User: What surface of the target does this nanobody cover? The target is a DUF2187 domain-containing protein from Planococcaceae.

Target sequence: MEPTKKFRVVYHFGAGVEAISTVEADTPKQAVSGLDADDFREFIGDHNTYYQFKMSEVKMVSVTEVTEDQ

Starting nanobody: EVQLVESGGGLVQAGGSLRLFCAASGFPLSGYAMSWLRQAPGKRREWVALIGIVGRTEYADSVKDRFTISRDNAKNTVSLQMNSLKPEDTAIYFCARIPEGFLSRKEKRIDYWGQGTQVTVSS

A model of the two together, with the target as the first chain:
Amino acid sequence: MEPTKKFRVVYHFGAGVEAISTVEADTPKQAVSGLDADDFREFIGDHNTYYQFKMSEVKMVSVTEVTEDQ
Amino acid sequence: EVQLVESGGGLVQAGGSLRLFCAASGFPLSGYAMSWLRQAPGKRREWVALIGIVGRTEYADSVKDRFTISRDNAKNTVSLQMNSLKPEDTAIYFCARIPEGFLSRKEKRIDYWGQGTQVTVSS
């Protein structure tokens, strides 16, 4: 498998409330592909933080490539 | 290779109990939500229960308070304790893996299935 990039994916709920995960993918689109509005998410995100949320509560998803030492 | 193998099915009288087991291999169970589904003869497969990565559980209304899903990450197993069984619980029971990062009751979200174990509840 060729080296993959890392992306910081931020799920924004408004008013500064966020869930953050770093994932490996080839493109920003792939980092967030396959999400439906009625999905329920759970994962261990950055800083070993457990997140639980419904995708329908997310207002925006932002994806930023993580380069070394960011 | 990912595999899910169910066991513990059998014939039991109404009001009785059974415990199903699902042995997972090829992946660390701890990273995935897991579920049980069942299919009665002539019916569509229906979701029964799920358990999340930190132990959150959800149950179909028809089995709530009678069935208990649990996980043992050290043994890479999921189990389903079924109490107060009724004839309508008769079905093939399937263990299923939910993809990483999701907690879903939907069959479309399942990425791997076991072959199933038969549970038959006689009246």
């Amino acid at each position: 498998m060729e080296p993959t990039k890392k992306f910081r994916v931020v799920y924004h709920f408004g008013a500064g409330v966020e869930a953050i995960s770093t994932v490996e993918a080839d493109t920003p689109k792939q980092a967030v592909s396959g999400l439906d509005a009625d999905d329920f998410r759970e994962f261990i995100g950055d800083h070993n933080t457990y997140y639980q949320f419904k995708m329908s509560e997310v207002k925006m998803v932002s994806v930023t490539e993580v380069t070394e030492d960011q | 290779e990912v595999q899910l193998v169910e066991s513990g099915g059998g014939l039991v009288q109404a009001g009785g109990s059974l415990r199903l087991f699902c042995a997972a291999s090829g992946f660390p169970l701890s990273g995935y939500a897991m579920s049980w589904l069942r299919q009665a003869p002539g019916k569509r497969r229906e979701w029964v229960a799920l358990i999340g990565i930190v132990g959150r559980t959800e149950y179909a209304d028809s089995v709530k308070d009678r069935f208990t899903i649990s996980r043992d990450n050290a043994k890479n197993t999921v189990s389903l304790q079924m109490n107060s069984l009724k004839p309508e619980d008769t079905a093939i029971y399937f263990c299923a893996r939910i993809p990483e990062g999701f907690l879903s009751r939907k069959e479309k979200r399942i990425d791997y299935w076991g072959q199933g174990t038969q549970v038959t509840v006689s009246s």

Advisor: It covers an exposed strand, the neighbouring face of the sheet and an acidic loop. The binder's CDR2 lies against target Glu42, Phe43 and Tyr50. Its CDR3 pairs with the backbone of target Phe40 and Glu42, and forms salt bridges with the loop's Asp36, Asp38 and Asp39. Numbering is sequential along each chain, with no antibody scheme. All structures and outcomes here are computed predictions, not assay results.

User: What happens with glycine 52 to asparagine plus leucine 103 to histidine in the binder?

Advisor: Gly52 only grazes target Glu42, while Leu103 rests against Phe40 and Glu42 and shares a backbone hydrogen bond with Phe40. The mutant is predicted to bind worse than the starting design, which remains the reference, meaning the best design so far. No reliable pose emerges, and the effects of the two substitutions cannot be separated.

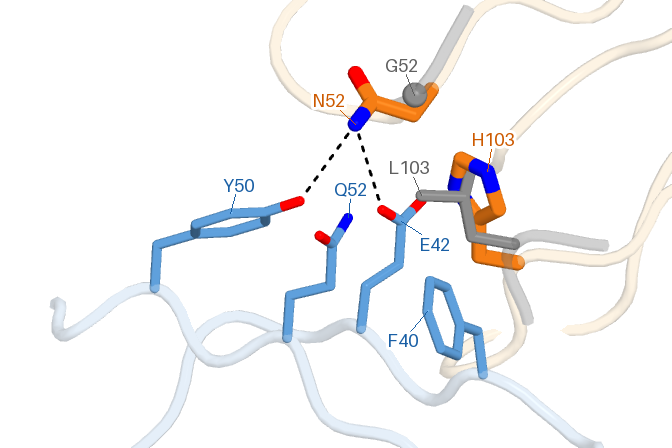
Leucine 103 to histidine and glycine 52 to asparagine, with old side chains gray, new ones orange, and target Phe40, Glu42, Tyr50 and Gln52 blue. In every panel, a dashed line is a polar contact in that particular model; the text goes by what most predictions agree on, which may be fewer bonds.

User: What about isoleucine 53 to tryptophan with phenylalanine 102 to lysine?

Advisor: Ile53 sits against target Glu42, Phe43 and Tyr50, with a backbone hydrogen bond to Glu42. Phe102 touches target Leu35, Asp39 and Arg41. Computed binding goes down, so the reference stands. The mutant cannot be placed with confidence; extra bulk at 53 or lost nonpolar contact at 102 could be responsible.

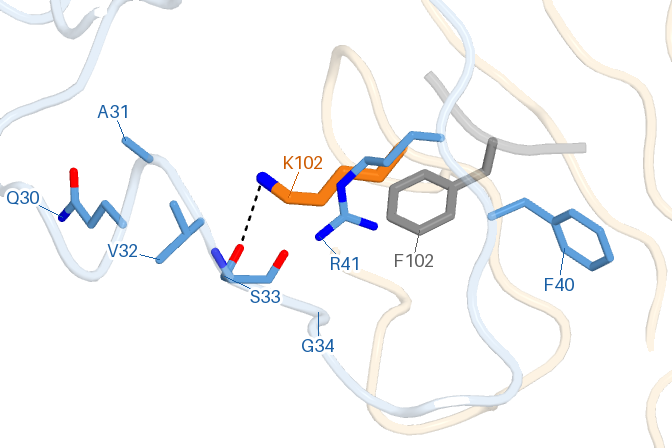
Phenylalanine 102 to lysine, with target residues including Ser33, Gly34, Phe40 and Arg41.

User: And arginine 109 to tyrosine?

Advisor: Arg109 in CDR3 forms salt bridges with target Asp36 and Asp39 and a hydrogen bond to the Gly34 backbone. Predicted affinity increases, and this mutant becomes the reference. Tyr109 lies against target Leu35 and Asp39, hydrogen bonding to both aspartates and the Asp36 backbone. Nearby, binder Ser104 gains contact with target Asp39, and binder Leu103 with target Gln52. Binder Gly101 and Phe102 let go of target Arg41, and Phe102 also leaves Asp39. A ring that both packs and hydrogen bonds seems to suit this loop better than charge pairing at this position.

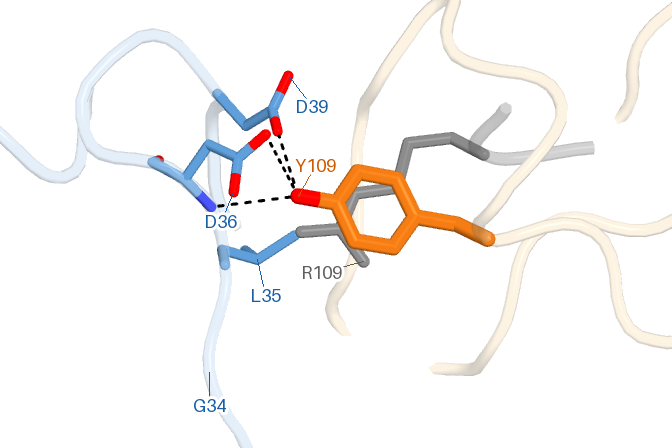
Arginine 109 to tyrosine, with target Gly34, Leu35, Asp36 and Asp39.

User: How does leucine 103 to arginine fare?

Advisor: Leu103 now touches target Phe40, Glu42 and Gln52. Predicted affinity is about the same, so leucine stays. Arg103 keeps the backbone bond and the packing against target Phe40 and Glu42, adding a salt bridge to Glu42 and a hydrogen bond to Gln52. Binder Arg56 loses its hold on Gln52, however, so gains and losses may cancel.

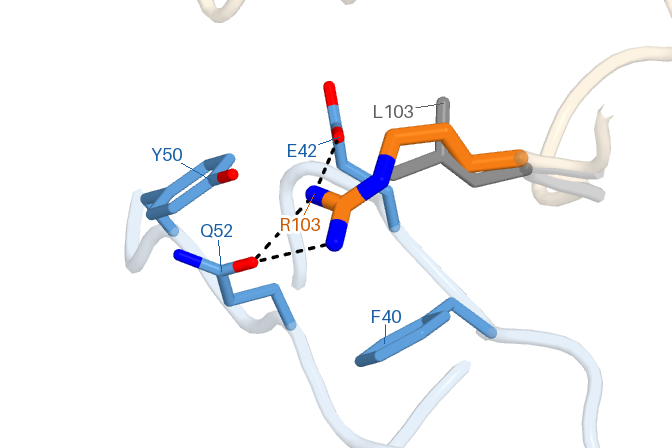
Leucine 103 to arginine, with target Phe40, Glu42, Tyr50 and Gln52.

User: What about isoleucine 53 to asparagine with glycine 101 to lysine?

Advisor: In the reference, Ile53 contacts target Glu42, Phe43, Ile44 and Tyr50, and Gly101 pairs backbone to backbone with Glu42. The mutant is predicted to bind far worse and is dropped. It has no dependable pose. Asparagine may be too polar for that patch, or lysine may be repelled by target Arg41, but neither is tested alone.

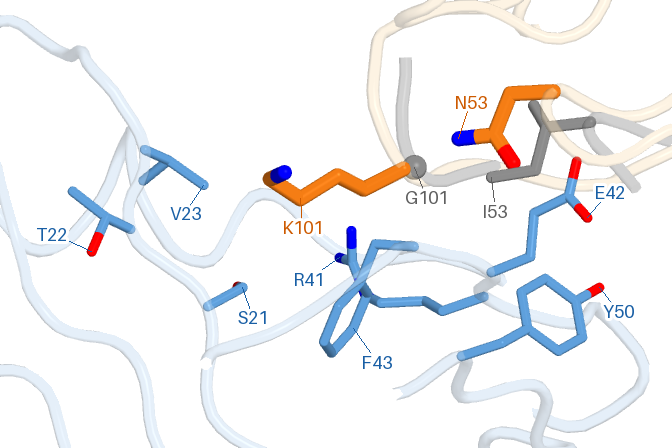
Glycine 101 to lysine and isoleucine 53 to asparagine, with target residues including Ser21, Arg41, Glu42, Phe43 and Tyr50.

User: And isoleucine 53 to tyrosine?

Advisor: Ile53 nestles between target Tyr50 and the stretch from Glu42 to Ile44. This substitution is expected to reduce affinity greatly, so isoleucine stays. The model finds no convincing complex. Since a single change is enough, the site probably needs a compact nonpolar side chain and cannot accommodate a large ring.

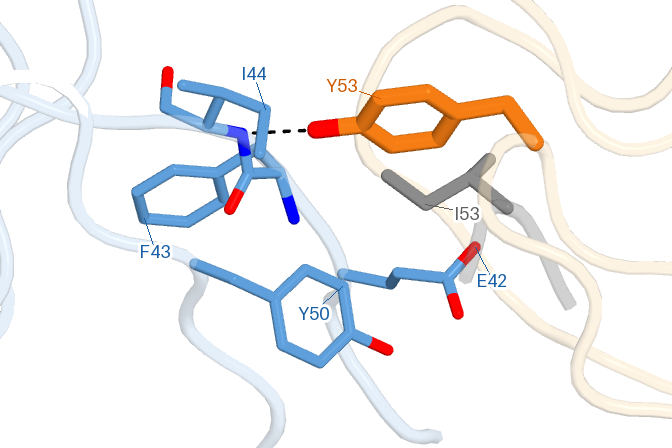
Isoleucine 53 to tyrosine, with target Glu42, Phe43, Ile44 and Tyr50.

User: What does glycine 52 to serine do?

Advisor: Gly52 in CDR2 makes only glancing contact with target Glu42. Computed binding goes up, and Ser52 joins the reference. It just brushes target Glu42 and Tyr50, while binder Arg56 stops packing against target Gln52. These contacts do not explain the gain, though serine, being less flexible than glycine, might steady the loop.

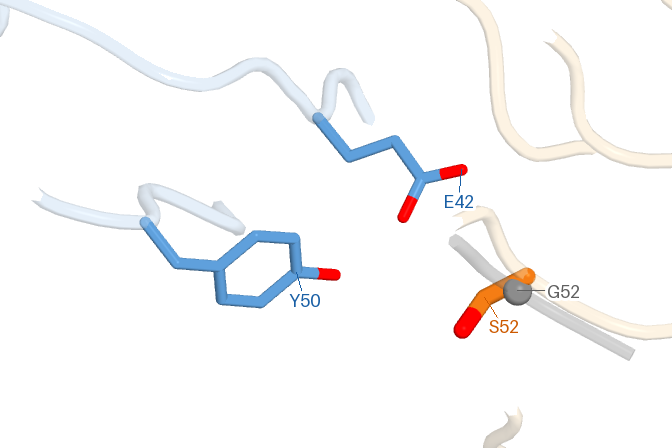
Glycine 52 to serine, with target Glu42 and Tyr50.

User: How about phenylalanine 102 to glutamine?

Advisor: Phe102 now leans only on target Leu35. Predicted affinity decreases, and phenylalanine is kept. Gln102 still reaches Leu35, but binder Tyr109 loses its packing against target Asp39. An aromatic ring is likely a better partner for leucine than a polar amide, and it may also help position Tyr109.

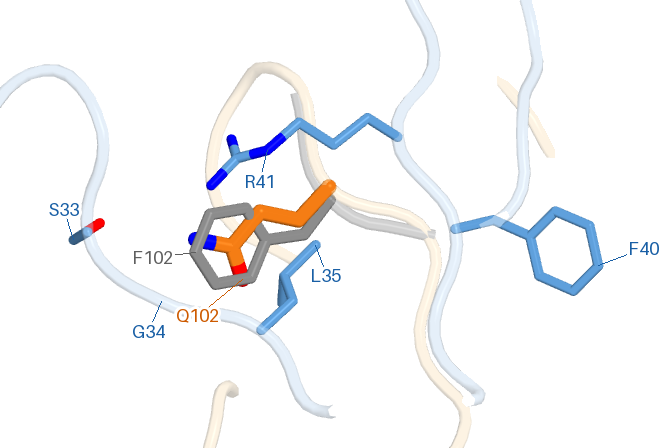
Phenylalanine 102 to glutamine, with target Ser33, Gly34, Leu35, Phe40 and Arg41.

User: And valine 54 to isoleucine?

Advisor: Val54 in CDR2 rests against target Tyr50. Computed binding is essentially unchanged, so valine remains. Ile54 makes the same contact, suggesting that its extra carbon finds nothing more to cover.

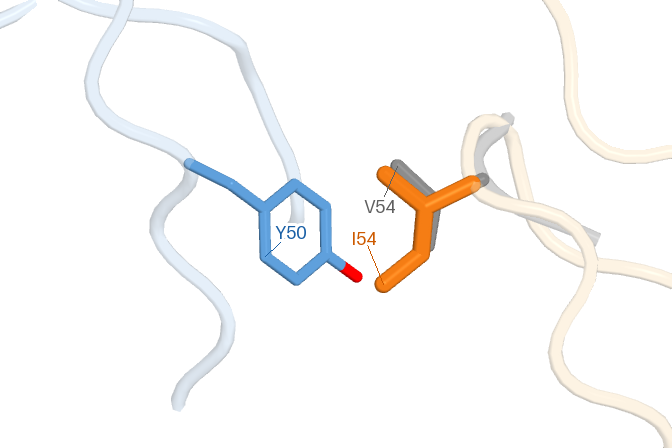
Valine 54 to isoleucine, with target Tyr50.

User: What about glycine 101 to glutamate?

Advisor: Gly101 contributes only its backbone hydrogen bond with target Glu42. The substitution is expected to enhance affinity and is carried into the reference. Glu101 keeps that bond, lies along target Arg41 and Phe43, forms a salt bridge with Arg41 and hydrogen bonds to Ser21. The gain plausibly comes from filling unused space with a side chain that complements the arginine's positive charge.

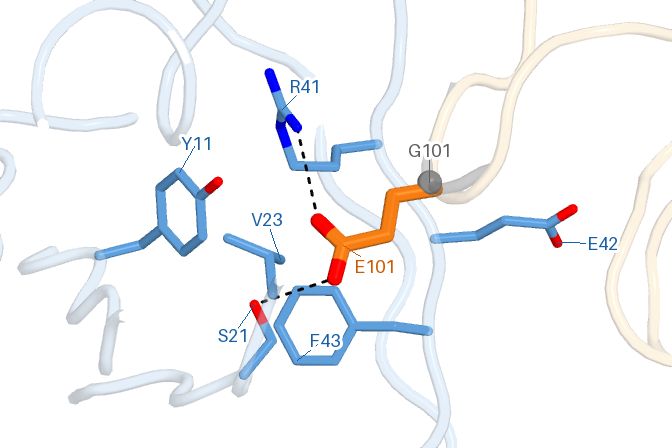
Glycine 101 to glutamate, with target Tyr11, Ser21, Val23, Arg41, Glu42 and Phe43.

User: What does tyrosine 32 to histidine do?

Advisor: Tyr32 in CDR1 has no lasting contact with the target. The mutant is predicted to bind about equally well, and the reference stands. His32 makes no stable contact either, which probably explains the indifference.

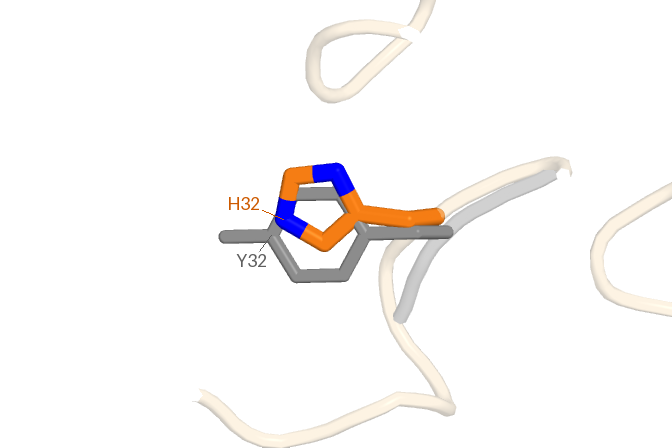
Tyrosine 32 to histidine, with no target residue close enough to be drawn.

User: And isoleucine 53 to arginine with phenylalanine 102 to asparagine?

Advisor: Ile53 covers target Glu42, Phe43, Ile44 and Tyr50, and Phe102 meets target Leu35. Computed binding goes down sharply, and neither substitution is kept. No trustworthy pose is available. Making two nonpolar contacts polar is a likely cause, consistent with the earlier mutants at both positions, though each one's share is unknown.

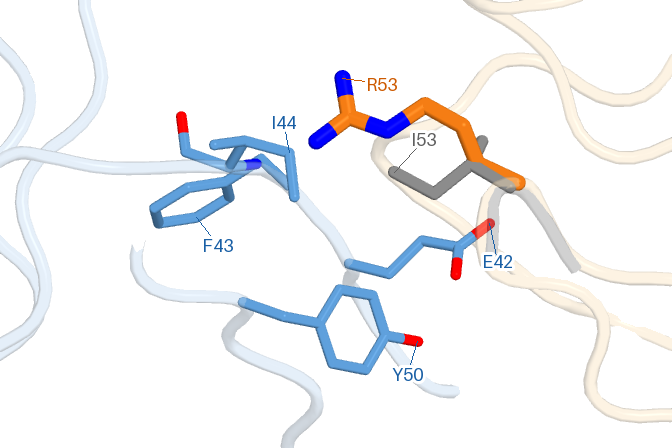
Isoleucine 53 to arginine, laid onto the earlier design's pose, with target Glu42, Phe43, Ile44 and Tyr50.

User: How about glycine 31 to arginine with arginine 56 to serine?

Advisor: Gly31 in CDR1 has no persistent target contact, and Arg56 in CDR2 now only skims target Gln52. The mutant is predicted to bind better, so both substitutions enter the reference. Neither new residue holds a contact with the target. The interface therefore offers no explanation, and neither substitution can be credited alone.

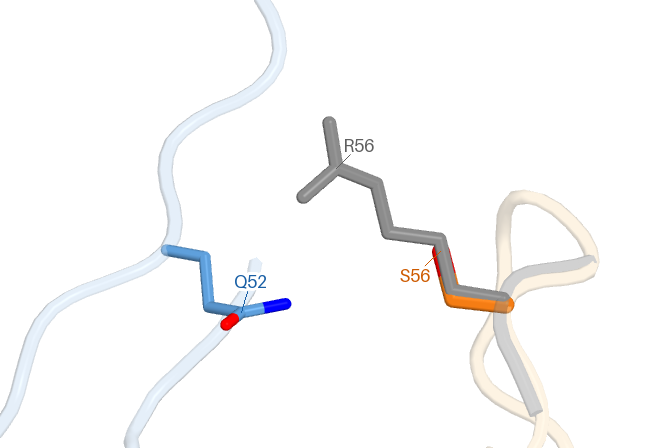
Arginine 56 to serine, with target Gln52.

User: What about glutamate 101 to tyrosine with tyrosine 109 to alanine?

Advisor: Glu101 engages target Ser21, Arg41, Glu42 and Phe43, while Tyr109 holds target Leu35, Asp36 and Asp39. Predicted affinity decreases greatly, and the reference is retained. Tyr101 keeps the backbone bond and touches target Val23 and Phe43, but the salt bridge and the bond to Ser21 are gone. Ala109 falls out of contact, while binder Phe102 regains target Arg41. Losses at either substituted position, or both, could account for the drop.

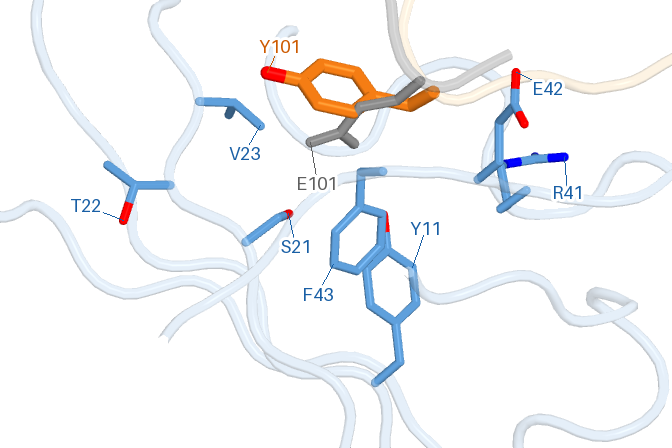
Glutamate 101 to tyrosine, with target residues including Ser21, Val23, Arg41, Glu42 and Phe43.

User: And leucine 103 to glutamine?

Advisor: Leu103 pairs with the backbone of target Phe40 and lies across Phe40, Glu42 and Gln52. The mutant is predicted to bind far worse, so leucine stays. Its pose is too uncertain to read contacts from. The position probably needs nonpolar surface against Phe40. Arginine may manage through its long carbon stem and a compensating salt bridge, whereas glutamine is shorter and uncharged.

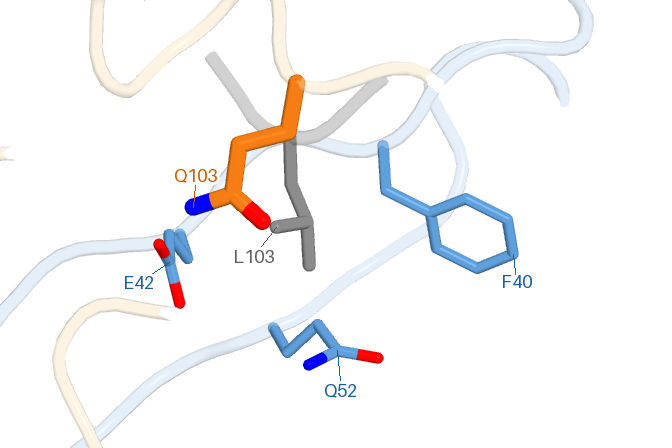
Leucine 103 to glutamine, laid onto the earlier design's pose, with target Phe40, Glu42 and Gln52.

User: What does tyrosine 109 to histidine do?

Advisor: Tyr109 sits against target Leu35 and Asp39 and hydrogen bonds to Asp36 and Asp39. Computed binding holds roughly level, and tyrosine is kept. His109 still touches target Leu35 and bonds to Asp39, with a bond to the Gly34 backbone replacing those to Asp36. Either polar ring appears able to do the job.

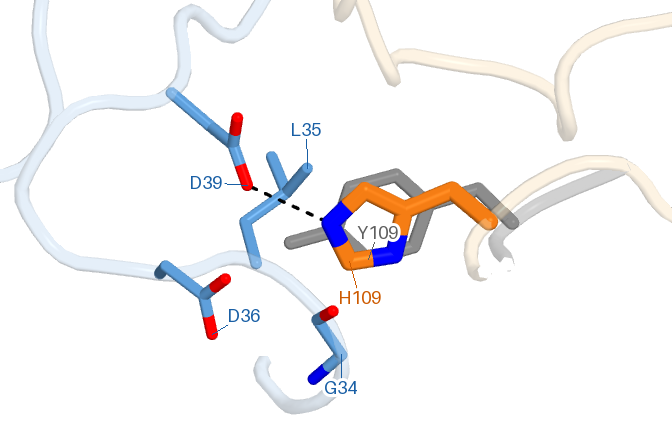
Tyrosine 109 to histidine, with target Gly34, Leu35, Asp36 and Asp39.

User: Which design is best overall?

Advisor: It is the one combining glycine 31 to arginine, glycine 52 to serine, arginine 56 to serine, glycine 101 to glutamate and arginine 109 to tyrosine. It is predicted to bind far better than the start, with a confidently modelled interface.

Final nanobody: EVQLVESGGGLVQAGGSLRLFCAASGFPLSRYAMSWLRQAPGKRREWVALISIVGSTEYADSVKDRFTISRDNAKNTVSLQMNSLKPEDTAIYFCARIPEEFLSRKEKYIDYWGQGTQVTVSS

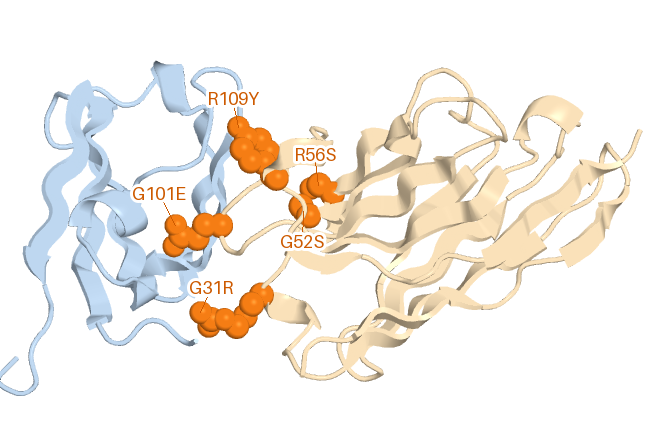
The whole final complex, with the target pale blue, the binder pale orange and side chains that differ from the start as orange spheres.

User: What does this target want from a binder?

Advisor: The predictions favor a CDR3 that pairs with the backbone of target Phe40 and Glu42, surrounded by nonpolar contacts. On the binder, that means compact Ile53 against target Phe43 and Tyr50, valine or isoleucine at 54, Phe102 against target Leu35, and Leu103 against target Phe40, where arginine is also tolerated.

They also favor glutamate at binder position 101, facing target Arg41 and Ser21, and a hydrogen-bonding ring at 109, facing target Leu35 and Asp39. Binder Ser104, Lys106 and Lys108 complete the modelled hold on the acidic loop, though no mutant tests them. Ser52 and the pairing of Arg31 with Ser56 are favored for reasons the contacts leave open.

The clearest things to avoid in the binder are tyrosine at 53 and glutamine at 102 or 103. With less certainty, because the evidence comes from double mutants, the predictions also argue against other bulky or polar residues at 53, and against giving up the acid at 101 together with the ring at 109.